# Side-chain swaps in an antibody Fv against a Chlamydiota protein

The target is a winged helix-turn helix domain-containing protein from Chlamydiota.

Target sequence: MQLKANFLTRNQKDILKARHRHERDKRLCDRITSILLLDEGWTYPQVAHALLLDDDTIRRYYKTYLEDGKEALLHLNYTGKACRLNQSQLEQLKT

Starting Fv, with the heavy chain (HC) and light chain (LC) each numbered sequentially: VH: QITLKESGPTLVKPTQTLTLTCTFSGFSLSKIFVRVSWIRQPPGKALEWLASIAGDKPNTYNPSLKSRLTVTKDTSKNQVVLTMTNMDPVDTATYYCAREHMDTLDYWGQGTLVTVSS VL: DIQMTQSPSSLSTSVGDRVTITCRASQDTYKDLAWYQQKPGKAPKLLIYDATKLQSGVASRFSGSGSGTDFTFTISSLQPEDVATYFCQQDIALPYTFGQGTKLEIK

Every structure and binding outcome described here is a computed prediction, not a measurement.

## Trial 1: LC Ala93 to Phe

The binding outlook for LC Ala93 to Phe, in CDR-L3, is predicted to be negative. In the starting design, which serves as the baseline, the alanine only grazes target Leu3. With phenylalanine, the complex cannot be modelled reliably, so there are no new contacts to inspect. A light touch can look like room to grow, but this spot may not accommodate a rigid ring. Ala93 stays.

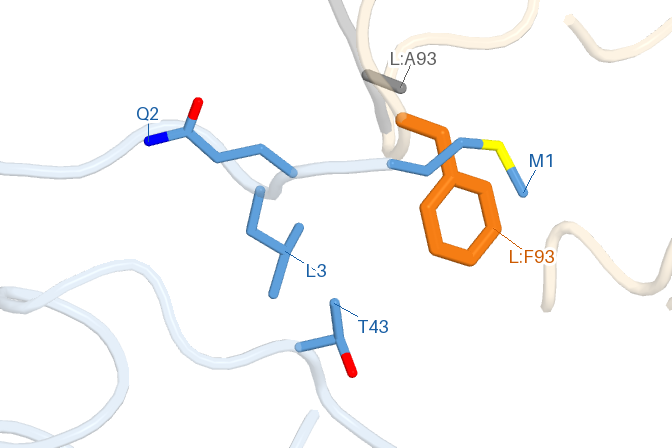
LC Ala93 to Phe, with the old side chain in gray, the new one in orange, and target Met1, Gln2, Leu3 and Thr43 in blue. Here and below, any dashes link polar atoms that lie close in one sampled model; the text counts only contacts that most of the models share.

## Trial 2: LC Ile92 to Glu

For LC Ile92 to Glu, the predicted outcome is a loss of affinity. This CDR-L3 isoleucine brushes target Leu3, Lys4 and Tyr44, and the glutamate variant yields no trustworthy bound structure. An acid could in principle pair with Lys4, but placing a charge beside leucine and tyrosine may cost more in lost hydration than such a pair would repay. The baseline is unchanged.

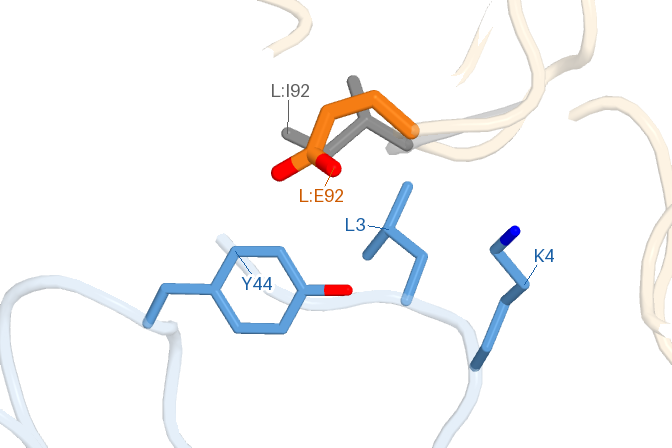
LC Ile92 to Glu, shown with target Leu3, Lys4 and Tyr44.

## Trial 3: LC Tyr30 to Lys

The complex bearing LC Tyr30 to Lys is predicted to be looser than the baseline complex. The tyrosine, in CDR-L1, rests against target Tyr44, Asp55 and Arg59 and forms a hydrogen bond with Asp55. Where the lysine would sit is uncertain. It plausibly suffers from lacking the broad ring and from bringing a positive charge toward Arg59. Tyr30 is retained.

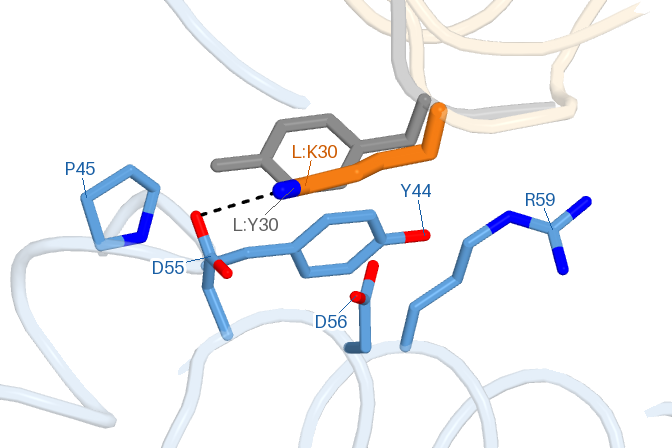
LC Tyr30 to Lys, shown with target Tyr44, Pro45, Asp55, Asp56 and Arg59.

## Trial 4: HC Met102 to Ala

The computed verdict on HC Met102 to Ala is improved binding. The methionine, in CDR-H3, lies against Leu66 and Glu67 on a target helix, and the much smaller alanine still reaches both. Elsewhere, HC Asp103 and LC Asp91 gain salt bridges to target Lys63.

A reasonable inference is that the extra bulk of methionine keeps neighboring residues from settling against the target. This swap is carried forward into the new baseline.

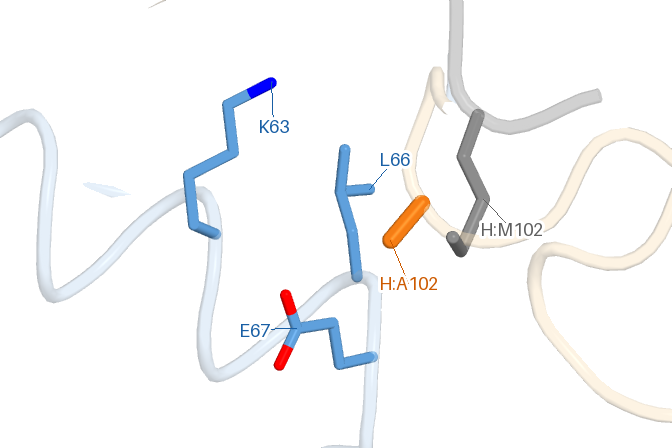
HC Met102 to Ala, shown with target Lys63, Leu66 and Glu67.

## Trial 5: LC Asp50 to Asn

Modelling LC Asp50 to Asn suggests essentially unchanged binding. In the baseline, this CDR-L2 aspartate leans on target Arg59 and forms a salt bridge with it, but also sits near the negative charge of target Glu67. Neutral asparagine hydrogen-bonds to both residues, and HC Lys57 picks up a hydrogen bond to the backbone of target Phe7.

The lost ion pair appears to be roughly offset by the new bonds and the relief from repulsion. The baseline keeps Asp50.

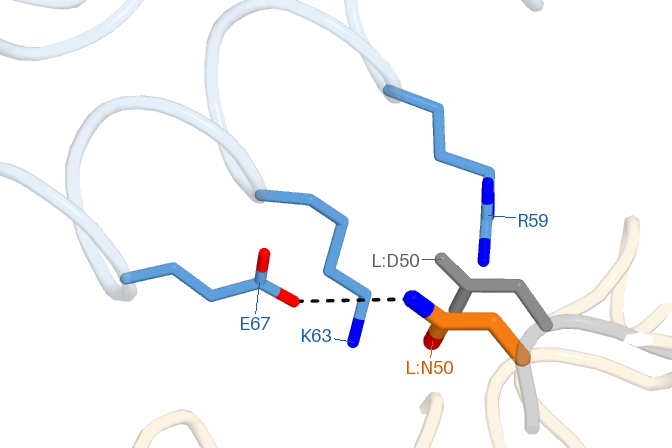
LC Asp50 to Asn, shown with target Arg59, Lys63 and Glu67.

## Trial 6: LC Asp32 to Ala

The predicted outlook for LC Asp32 to Ala is strongly negative. From CDR-L1, the aspartate hydrogen-bonds to target Tyr44, presses against target Arg59, and forms salt bridges with Arg59 and Lys63. The alanine variant gives no dependable model of the complex.

A methyl group can neither accept a hydrogen bond nor balance a positive charge, so the swap probably removes a central anchor. It is discarded.

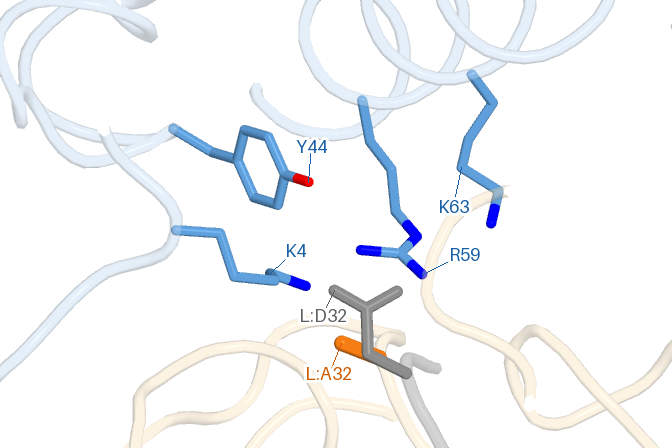
LC Asp32 to Ala, shown with target Lys4, Tyr44, Arg59 and Lys63.

## Trial 7: HC Lys57 to Val

For HC Lys57 to Val, the predicted outcome is a gain of affinity. The CDR-H2 lysine contacts Phe7 and Thr9 in a loop near the start of the target sequence. Valine keeps those contacts and adds target Leu8, while the adjacent HC Pro58 comes to rest on target Asn6.

With its phenylalanine and leucine, this stretch seems better served by a compact nonpolar partner than by a long, charged one. HC Val57 joins HC Ala102 in the baseline.

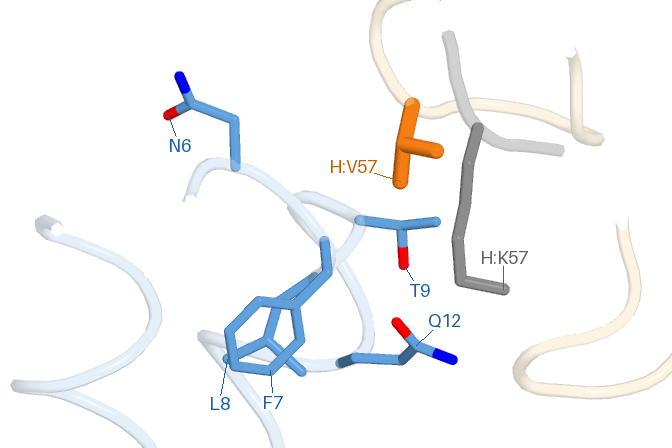
HC Lys57 to Val, shown with target Asn6, Phe7, Leu8, Thr9 and Gln12.

## Trial 8: LC Leu94 to Asp

With LC Leu94 to Asp, the complex is expected to be about as tight as the baseline. The CDR-L3 leucine lies along target Lys4, and its backbone hydrogen-bonds to the backbone of target Gln2. Aspartate makes only glancing contact with either and forms no salt bridge to the lysine. These thinner contacts do not explain why predicted binding holds up. Leu94 remains in place.

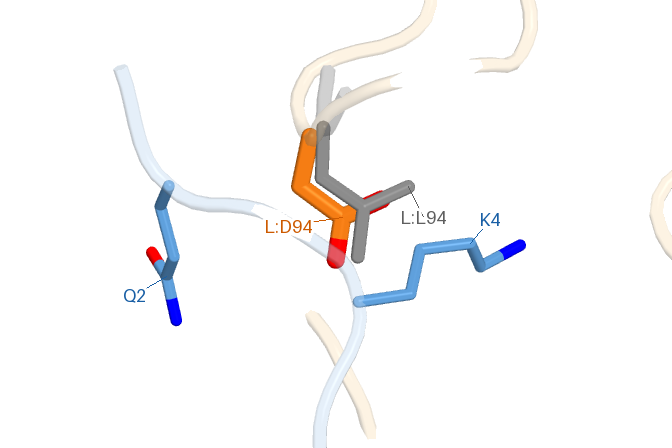
LC Leu94 to Asp, shown with target Gln2 and Lys4.

## Trial 9: LC Asp91 to Tyr

The computed verdict on LC Asp91 to Tyr is worsened binding. This CDR-L3 aspartate uses its backbone to hydrogen-bond with target Lys4 and its side chain to pair with target Lys63. Tyrosine preserves the backbone bond but gives up the salt bridge.

LC Tyr30 gains a contact with target Pro45, which apparently does not compensate. The position seems to need charge more than aromatic surface, and the baseline keeps Asp91.

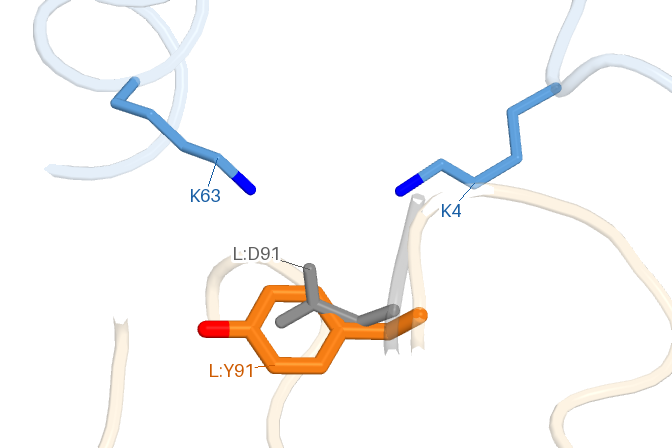
LC Asp91 to Tyr, shown with target Lys4 and Lys63.

## Trial 10: LC Lys31 to Asp

Modelling LC Lys31 to Asp suggests far poorer binding. Before and after the swap, the backbone of this CDR-L1 residue hydrogen-bonds to target Arg59, so direct contacts do not account for the large drop.

One possibility is electrostatic: the binder already carries LC Asp32 and LC Asp50 around Arg59, and turning a base into another acid may crowd negative charge there. Lys31 stays.

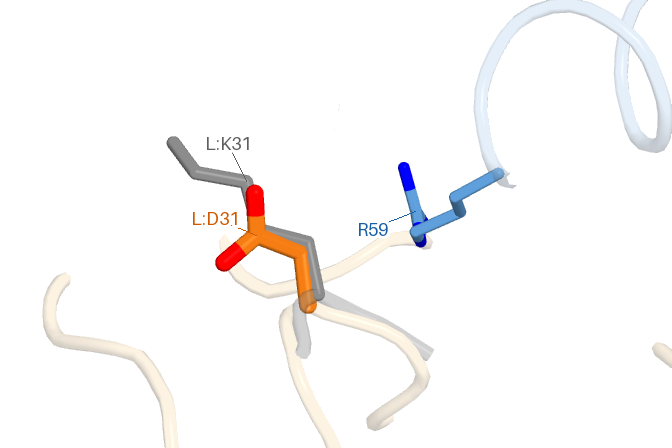
LC Lys31 to Asp, shown with target Arg59.

## Trial 11: HC Ala102 to Asn

The binding outlook for HC Ala102 to Asn is predicted to be negative. Alanine fits against target Leu66 and Glu67, whereas asparagine holds on to Leu66 alone. Next door in CDR-H3, HC Asp103 loses its salt bridge to target Lys63.

That bridge is also absent with methionine at position 102. Since a larger nonpolar residue and a larger polar one both trail alanine, small size is probably what matters. Ala102 is kept.

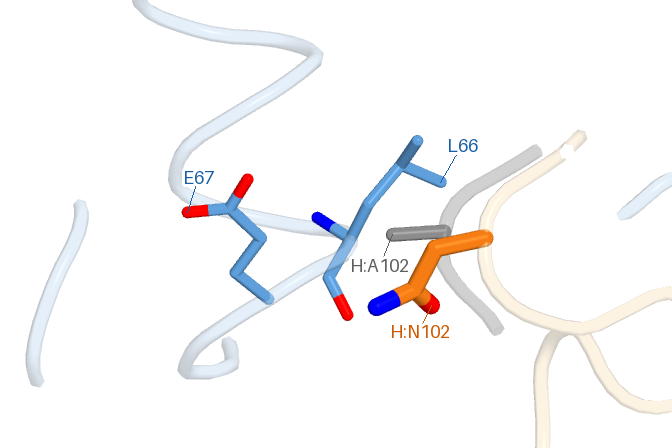
HC Ala102 to Asn, shown with target Leu66 and Glu67.

## Trial 12: HC Phe33 to Gly

For HC Phe33 to Gly, the predicted outcome is a gain of affinity. The CDR-H1 phenylalanine nestles among target Phe7, Leu8, Tyr65 and Leu66, while glycine scarcely reaches Leu66. The gains appear in CDR-H3. HC His101 now hydrogen-bonds to the backbone of target Leu66 and contacts target Glu67, and HC Asp103 settles against target Tyr62.

Removing the ring, or adding the backbone freedom of glycine, may let CDR-H3 seat more closely. A side chain can look well placed locally and still hold back the interface as a whole. The baseline now carries HC Gly33, Val57 and Ala102.

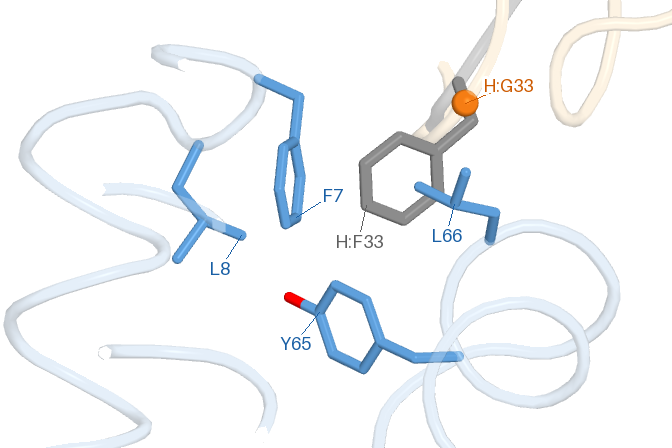
HC Phe33 to Gly, shown with target Phe7, Leu8, Tyr65 and Leu66.

## Trial 13: LC Asp32 to Glu

The complex bearing LC Asp32 to Glu is predicted to be looser than the baseline. Glutamate reproduces the aspartate's hydrogen bond to target Tyr44 and its salt bridges to target Arg59 and Lys63. However, LC Tyr30 loses its hydrogen bond to target Asp55, and LC Asp91 loses its bridge to Lys63.

The extra methylene group may nudge these neighbors out of position. Taken with the alanine trial, this suggests that both charge and length matter here. Asp32 is retained.

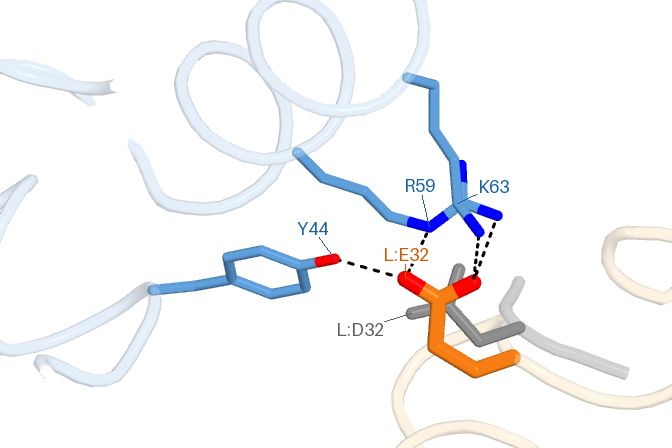
LC Asp32 to Glu, shown with target Tyr44, Arg59 and Lys63.

## Trial 14: HC Val57 to Glu

The computed verdict on HC Val57 to Glu is greatly worsened binding. Valine covers target Phe7, Leu8 and Thr9, but glutamate touches only Phe7. Lysine also falls short of valine here, so neither charge tried suits this CDR-H2 site. The likely costs are lost nonpolar packing and a water-loving group set beside a hydrophobic patch. The baseline keeps Val57.

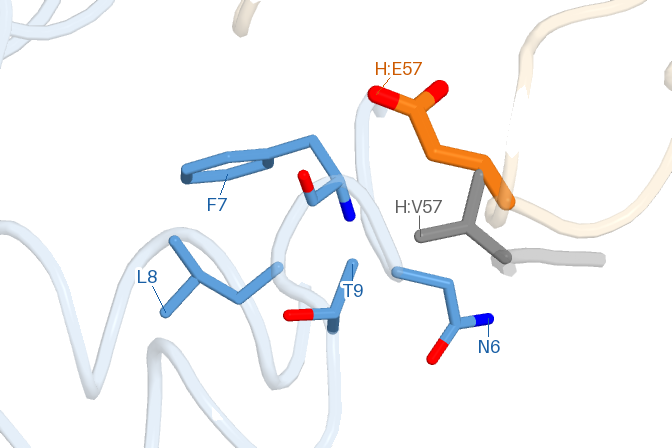
HC Val57 to Glu, shown with target Asn6, Phe7, Leu8 and Thr9.

## Trial 15: HC Asp103 to Glu

Modelling HC Asp103 to Glu suggests roughly unchanged binding. Either acid at this CDR-H3 position forms salt bridges with target Lys4 and Lys63, and lies against target Tyr62 while hydrogen-bonding to it. Glutamate trades close packing with Lys4 for contact with target Leu66.

Unlike LC position 32, this site seems able to absorb the extra length, perhaps because its lysine partners are flexible. With no clear advantage to the swap, Asp103 stays.

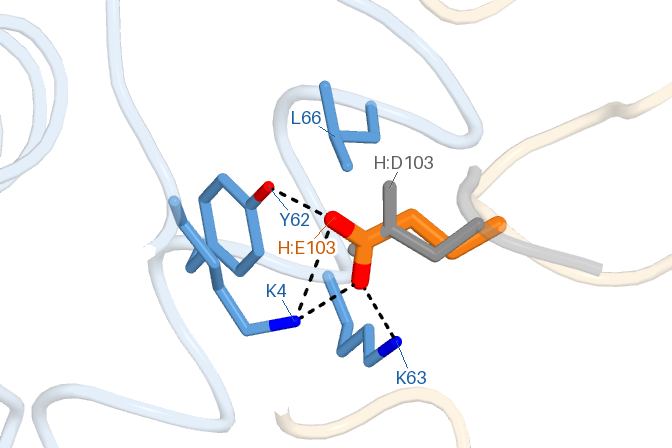
HC Asp103 to Glu, shown with target Lys4, Tyr62, Lys63 and Leu66.

## The resulting design

The best design of the series combines HC Phe33 to Gly, HC Lys57 to Val and HC Met102 to Ala with an unchanged light chain. It is predicted to bind far better than the start, and its interface is modelled with confidence.

Final sequence: VH: QITLKESGPTLVKPTQTLTLTCTFSGFSLSKIGVRVSWIRQPPGKALEWLASIAGDVPNTYNPSLKSRLTVTKDTSKNQVVLTMTNMDPVDTATYYCAREHADTLDYWGQGTLVTVSS VL: DIQMTQSPSSLSTSVGDRVTITCRASQDTYKDLAWYQQKPGKAPKLLIYDATKLQSGVASRFSGSGSGTDFTFTISSLQPEDVATYFCQQDIALPYTFGQGTKLEIK

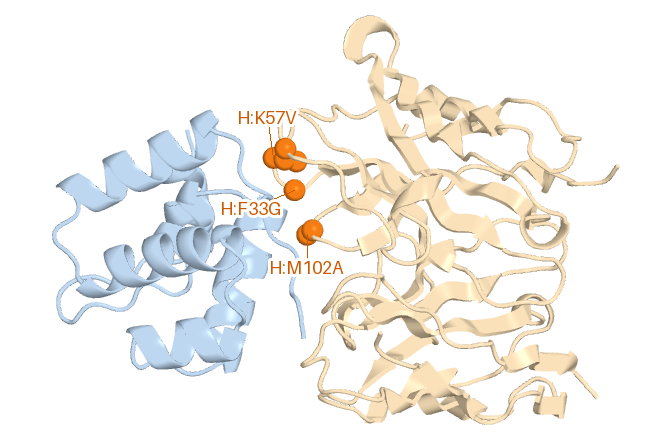
The whole final complex, with the target in pale blue, the binder in pale orange, and the side chains that differ from the start as orange spheres.

## What this target wants from a binder

The predictions favor acids facing the target's Lys4, Arg59 and Lys63. LC Asp32 does best as the short acid, LC Asp91 is preferred over tyrosine, and HC position 103 accepts aspartate or glutamate. LC position 50, which also lies near target Glu67, does about as well with neutral asparagine.

Around these charges, the models favor an aromatic LC Tyr30 against target Tyr44 and Asp55, and a nonpolar LC Ile92, which in the final design rests on target Met1, Leu3 and Tyr44. Compact, hydrophobic HC Val57 suits the target loop from Phe7 to Thr9. Near target Leu66, they favor very small residues, HC Gly33 and HC Ala102, which appear to let HC His101 and HC Asp103 engage the helix.

The changes to avoid, by these predictions, are added bulk at HC positions 33 and 102 or LC position 93, and a charged residue at HC position 57. Lysine at LC position 30 and acids at LC positions 31 and 92 are also disfavored, so a nearby opposite charge on the target is not enough to justify a charged swap.